The target is a cytochrome P450 from Candidatus Lokiarchaeota.

Target sequence: MKTFRKKDGGVIQLINKEKMMDWPVELPLIYIEYIRSERIESYGDAQKEVTKYLNSVLKDVAVPRLIEVLEGKNDEEIINALDRIENIANQNLDMARPIKPYLEDLIGKKNKDIKEKANNILELFRKEERRKELNKRRKKMKEKEDLFMQGKISAEEYADARKKYIEFRDNR

Starting minibinder sequence: SLEEEEAYLEELLARAERNLAEAKQDLKDYEKKHAGAGGAEKEAVQDVIDNLKKEIIILESYIDFLKEKLKKVRERKAQ

This is the structural model for those sequences.
Amino acid sequence: MKTFRKKDGGVIQLINKEKMMDWPVELPLIYIEYIRSERIESYGDAQKEVTKYLNSVLKDVAVPRLIEVLEGKNDEEIINALDRIENIANQNLDMARPIKPYLEDLIGKKNKDIKEKANNILELFRKEERRKELNKRRKKMKEKEDLFMQGKISAEEYADARKKYIEFRDNR
Amino acid sequence: SLEEEEAYLEELLARAERNLAEAKQDLKDYEKKHAGAGGAEKEAVQDVIDNLKKEIIILESYIDFLKEKLKKVRERKAQ
Repeated sequence: MKTFRKKDGGVIQLINKEKMMDWPVELPLIYIEYIRSERIESYGDAQKEVTKYLNSVLKDVAVPRLIEVLEGKNDEEIINALDRIENIANQNLDMARPIKPYLEDLIGKKNKDIKEKANNILELFRKEERRKELNKRRKKMKEKEDLFMQGKISAEEYADARKKYIEFRDNR
Repeated sequence: SLEEEEAYLEELLARAERNLAEAKQDLKDYEKKHAGAGGAEKEAVQDVIDNLKKEIIILESYIDFLKEKLKKVRERKAQ
């Protein structure tokens, strides 16, 4: 159970349940209305607390609902859900990460629109993975640079590490 | 009853859509403020913008959920 104190001394409790279907239908609205009312004068640390609650509600409300739709059999509903997921992923890729396995399953479907939309979203994850690999290789090159400056490896060994990094960066 | 359930869902949907419209207007206003801001103010305004985008995502997903429930209730009433 997550809680935070209202300005008037009251307490708001966020439901820490695993599934949205256990929530009263109105509860996500009540939480978002409360959070919005508190944001008006929230900067700095207070705003970071609002962010934590919003992330929790997004993960507990929006993501599970979208997964349920993707697991269904209605292609039109799936297409509409994919449009929503793309919007989420473009704004915050980490929020869409739990949906990734379900997107991968959709690539095998015959519906062209579903396959294309799922792949567009998966491409965002592929770009993230490439960025992480580039950073990893840049860190390794930097380690070799430091060893070279300490006299522990040859200039040729450092140059090889640099060449490998540039080849990966430029070869996509 | 189905009429009572439909009316309740319609009320929730109307509230959610008002909150969404307000959040979108707030986002527009804060993005304008961000463009004119610098330094620490710009960072603070960016935090508000980031939170507004999350509010919009939550509201849009919730609205879709309500519309599906309304569709099912209306289909049951038509039987």

All structures and effects on binding described here are computed estimates, and none has been tested by experiment.

The first variant is F65R, in the binder's second helix, where the phenylalanine rests against target M20 and R65. With F65R in place, the target is predicted to be engaged far worse than by the starting design, which remains the working design. No reliable bound arrangement emerges, so the arginine's contacts are unknown. The likely trouble is that the swap removes a nonpolar ring and puts a positive charge beside a target arginine.

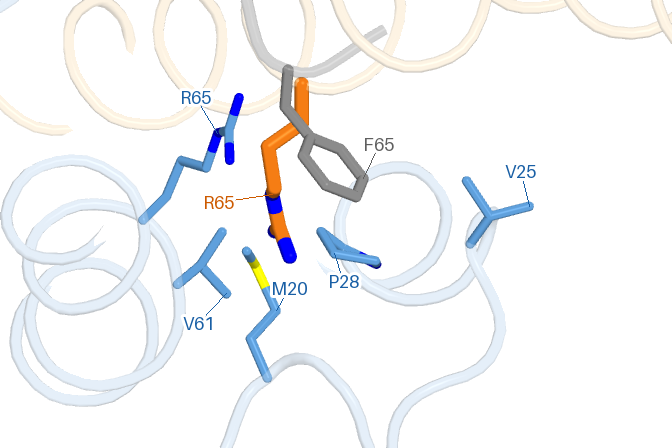
F65R is laid onto the earlier pose near target M20, V25 and R65, with the old side chain in gray, the new one in orange and target residues in blue. Throughout, dashed lines are the polar contacts of just the one model drawn; a bond that most other predictions lack is treated as absent in the text.

E55D shortens a second-helix glutamate that forms salt bridges with target R36 and R39 and touches target L54. Evaluated in the model, E55D hurts binding badly and is dropped. The complex can no longer be placed with confidence. Aspartate keeps the charge but is one methylene shorter, which suggests that the carboxylate needs glutamate's reach to meet its partners.

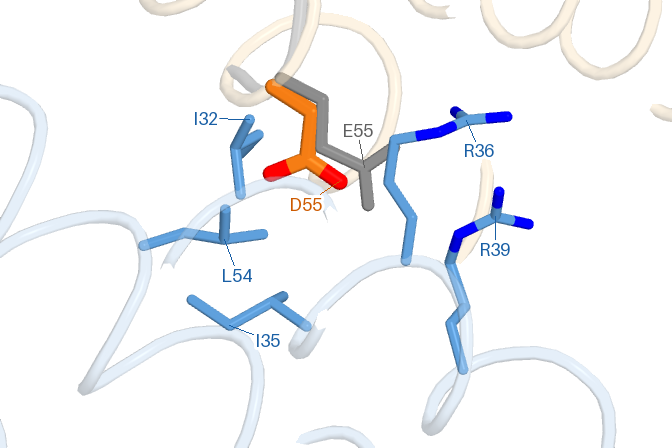
E55D is overlaid on the earlier pose beside target R36, R39 and L54.

I58T changes a second-helix isoleucine that sits among target I32, L54, V57 and L58. Predicted binding after I58T is far weaker, and the isoleucine stays. The variant has no dependable pose. Threonine is also branched at its β-carbon, but it is smaller and probably brings a hydroxyl into a hydrocarbon patch that offers it no partner.

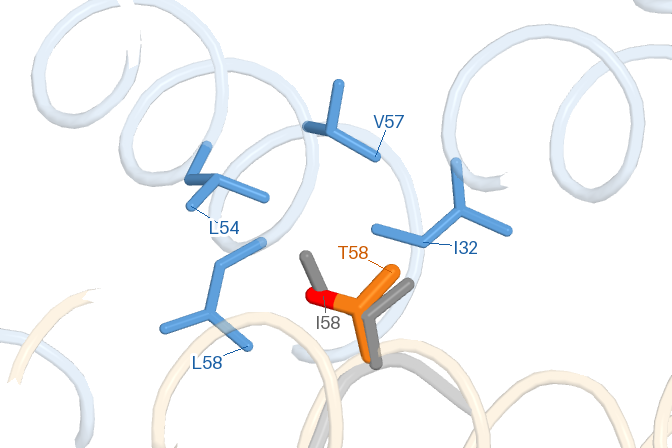
I58T is superimposed on the earlier pose among target I32, L54, V57 and L58.

L59S replaces the adjacent binder leucine, which leans on target I32. On this prediction, L59S would make binding much weaker, so it is set aside. The model leaves the binding mode uncertain. Serine presumably fails to cover target I32, and it is also a poorer helix former than leucine.

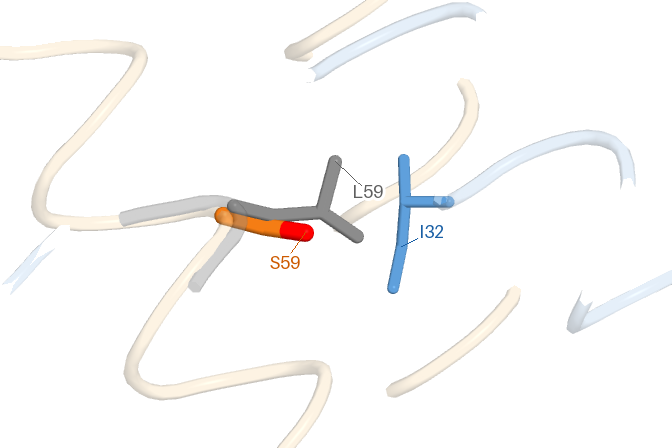
L59S is laid onto the earlier pose next to target I32.

Y62L alters a second-helix tyrosine that hydrogen-bonds to the backbone of target V25 and lies against target P28 and L29. With Y62L in place, the modeled target is engaged better than by the working design, and the swap is carried forward. The leucine meets target V25 and L29, and binder F65 and L66 now touch V25 as well. Binder L12 loses target V25 and E26, while binder A44 loses target Y43. A more compact side chain may let this end of the helix settle around V25, repaying the lost hydrogen bond.

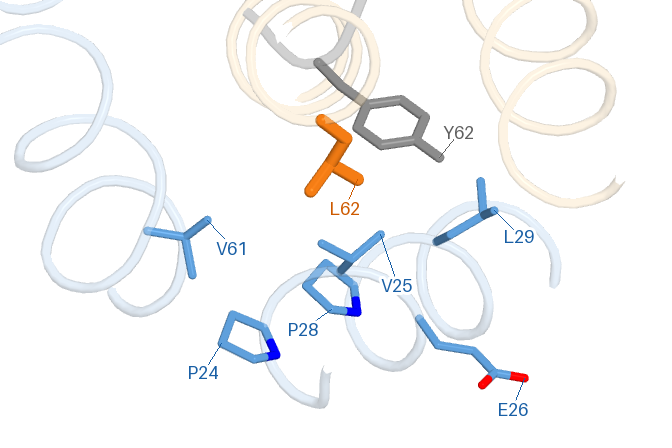
Y62L is shown with target V25, P28 and L29.

F65R is now made in the design carrying Y62L, where the phenylalanine contacts target V25 and R65. Evaluated in this setting, the swap greatly hurts predicted binding and is discarded. Again no trustworthy pose is found. The same result in both backgrounds supports the inference that a positive charge is a poor replacement for the ring between a valine and an arginine.

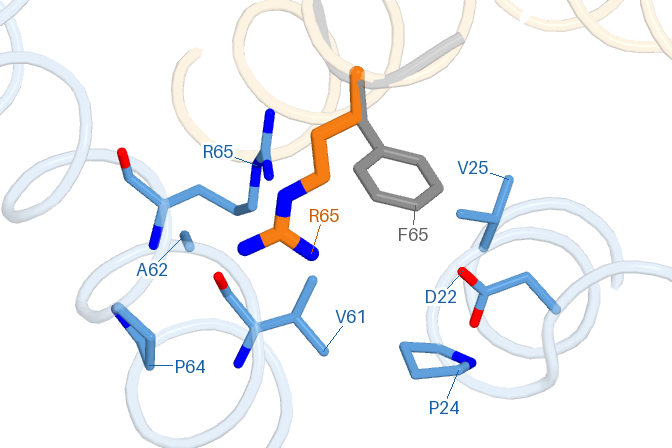
F65R is overlaid on the earlier pose near target P24, V25 and R65.

L62F puts an aromatic ring in place of the binder leucine that touches target V25 and L29. Computed binding after L62F is weaker, so the leucine is retained. Phenylalanine reaches the same target residues, but binder L66 loses target V25 and binder L12 regains target E26, a partial return to the starting arrangement. Since both tyrosine and phenylalanine trail leucine, the ring's bulk or shape is a likelier drawback than the tyrosine hydroxyl.

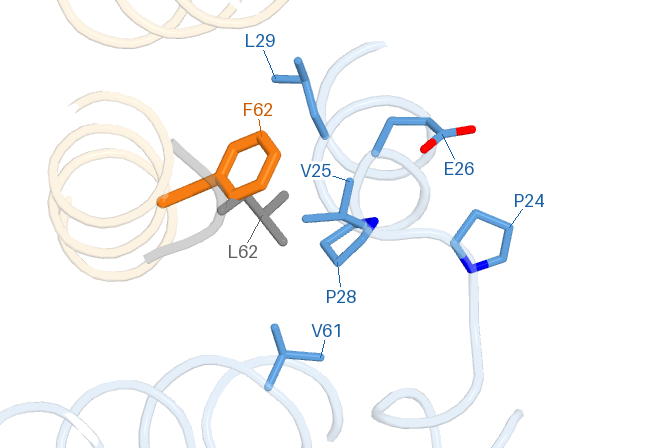
L62F is shown beside target V25, E26 and L29.

N19R lies in the binder's first helix, where the asparagine hydrogen-bonds to target E33 and touches target R36. On this prediction, N19R would make binding about the same, and it is not adopted. The arginine lies against target E33 without forming a salt bridge. Any attraction to that glutamate may be offset by the nearby positive charge of target R36.

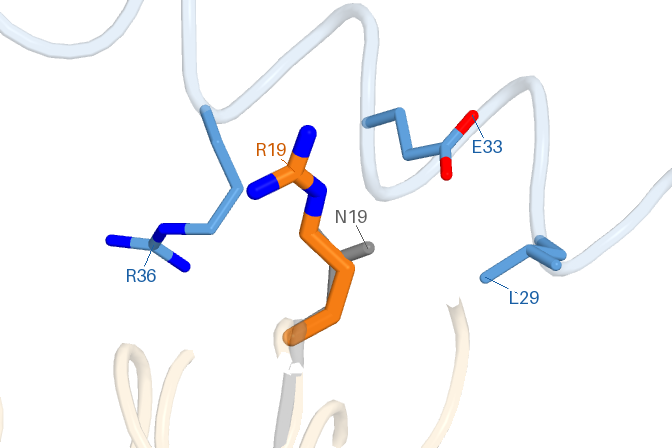
N19R is shown with target L29, E33 and R36.

Y8F removes the hydroxyl from a first-helix tyrosine that touches target M21 and hydrogen-bonds to target E26. With Y8F in place, the target is expected to be engaged about as well as by the working design, which keeps its tyrosine. The phenylalanine rests on target E26, without the hydrogen bond or the M21 contact. That bond seems to add little, perhaps because water serves the glutamate equally well.

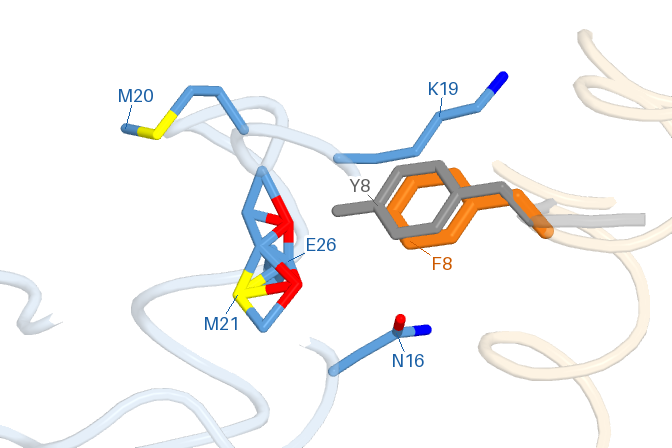
Y8F is shown near target M20, M21 and E26.

D50N neutralizes a second-helix aspartate that only grazes target Q91. Evaluated in the model, D50N neither appreciably helps nor hurts binding, and the aspartate stays. The asparagine makes the same marginal contact, while binder V48 picks up target Y43. A position so loosely involved probably has little preference between acid and amide.

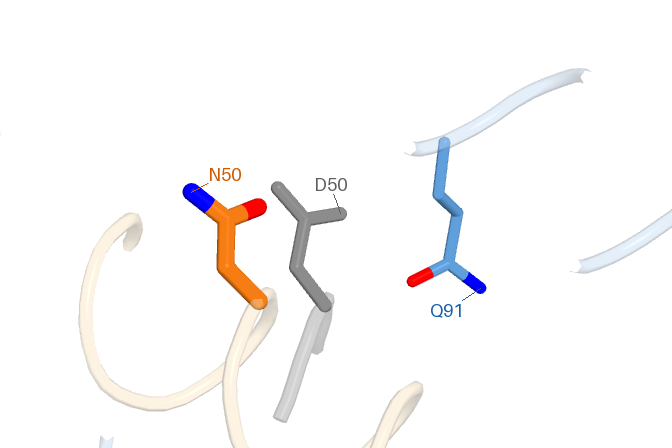
D50N is shown next to target Q91.

A16K lengthens a first-helix alanine that just brushes target L29. Predicted binding after A16K is far weaker, and the swap is left out. The model cannot settle on a convincing complex. A faint contact need not mean spare room: a long, charged lysine may crowd the nonpolar surface around target L29 or disturb the binder's own helix packing.

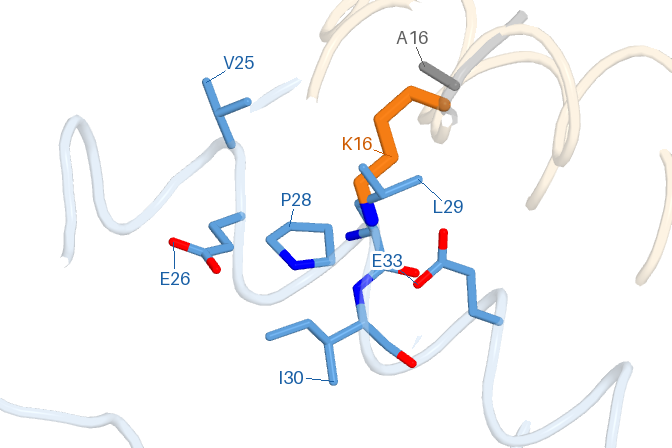
A16K is superimposed on the earlier pose near target E26, L29 and E33.

N19T places a short, branched side chain where the binder's asparagine hydrogen-bonds to target E33 and contacts target R36. On this prediction, N19T would make binding stronger, and it joins Y62L in the working design. The threonine only skims target I32, E33 and R36, but binder A16 now sits against target L29. Threonine's own contacts do not explain the gain. It may let the first helix seat more closely than either asparagine or arginine allows.

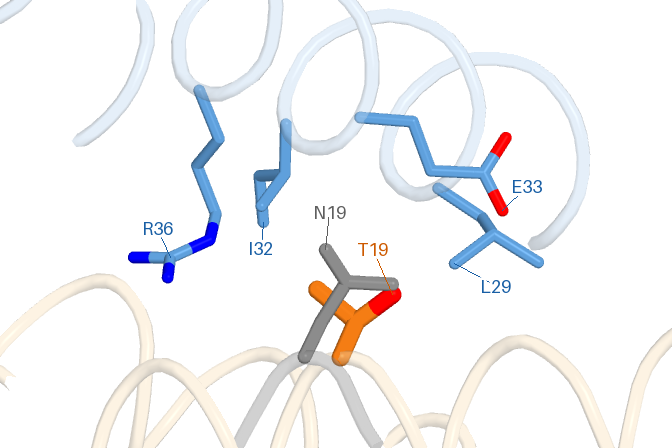
N19T is shown with target L29, I32, E33 and R36.

S61F enlarges a second-helix serine that touches target A62. With S61F in place, the target is predicted to be engaged better than by the working design, and the swap is kept alongside N19T/Y62L. The ring spreads across target V61, A62, R65 and L66. Target N87 gains a contact with binder I57 and a hydrogen bond with binder E60, although binder E68 comes close to the like charge of target E77. Phenylalanine probably covers enough nonpolar surface beyond serine's reach to outweigh that repulsion.

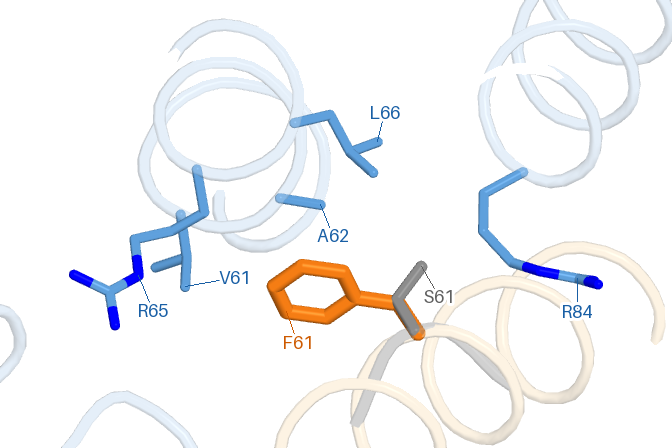
S61F is shown among target V61, A62, R65 and L66, with the old binder laid onto the new pose.

I58T is now made in the N19T/S61F/Y62L background, where the isoleucine still nestles among target I32, L54, V57 and L58. Evaluated here, the swap hurts predicted binding and is rejected. Of those partners, threonine keeps only I32. Binder D47 loses its hydrogen bond to target Q47, and binder N51 loses its hold on target T51. Meanwhile binder R15 gains a salt bridge with target E26 and a contact with target L29, and binder D64 hydrogen-bonds to target N80. These additions apparently cannot replace the hydrophobic fit. The penalty is milder than in the starting design, possibly because the accumulated swaps help hold the complex together.

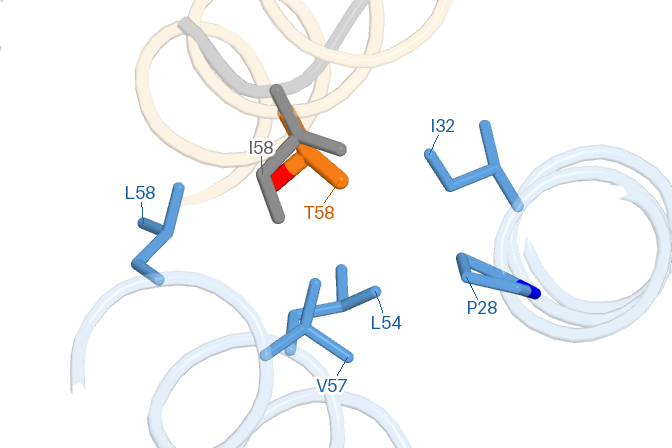
I58T is shown among target I32, L54, V57 and L58.

L66Y replaces a second-helix leucine that rests against target V25. Modeled binding after L66Y is about the same, and the leucine is kept. The tyrosine preserves the contact and adds a hydrogen bond to the backbone of target V25. The new bond may do no more than repay the cost of stripping water from its partners.

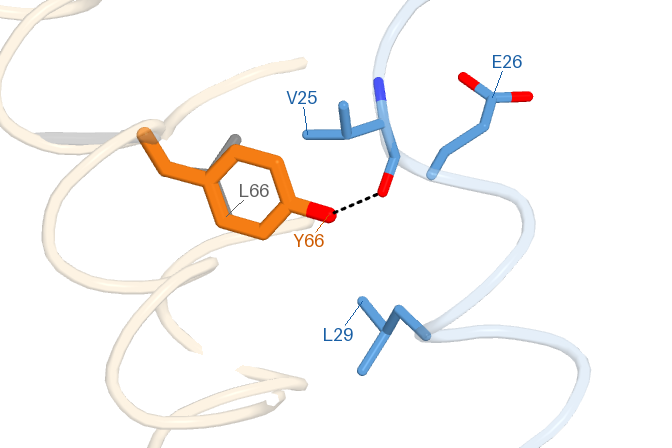
L66Y is shown beside target V25, E26 and L29.

The best design overall carries N19T/S61F/Y62L. It is predicted to bind far better than the starting design, and its interface is modeled with confidence.

Final sequence: SLEEEEAYLEELLARAERTLAEAKQDLKDYEKKHAGAGGAEKEAVQDVIDNLKKEIIILEFLIDFLKEKLKKVRERKAQ

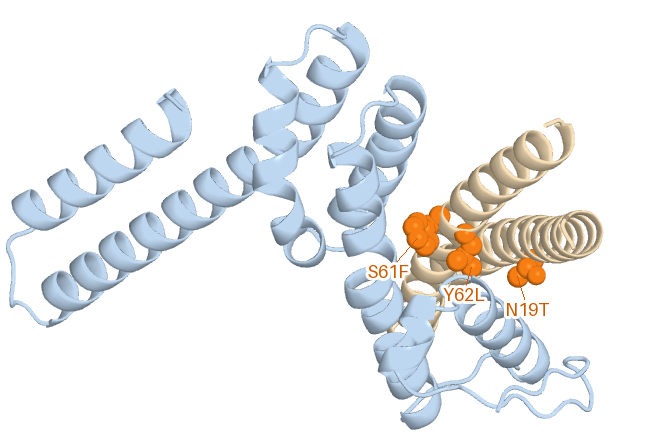
The whole final complex is shown with the target in pale blue, the binder in pale orange and the side chains of N19T/S61F/Y62L as orange spheres.

The predictions favor a binder whose second helix presents a continuous nonpolar face. Binder I58 fills the patch formed by target I32, L54, V57 and L58, and binder L59 adds cover over I32. Phenylalanine suits binder position 61, against target V61, A62, R65 and L66, and binder position 65, against target P24, V25 and R65. At binder position 62, facing target V25, P28 and L29, leucine is preferred to either aromatic residue tried. Beside this face, binder position 55 needs the reach of glutamate toward target R36. On the first helix, small side chains are favored: alanine at 16 and threonine at 19.

The models also retain salt bridges from binder R15 to target E33, binder D26 to target R36, and binder E60 and D64 to target R84, though no variant tests their worth. Adding or removing a hydrogen bond at binder positions 66 and 8, or neutralizing position 50, makes little predicted difference. What the predictions advise against is a small polar residue at binder position 58 or 59, a shorter acid at 55, and a long, positively charged side chain at 16 or 65.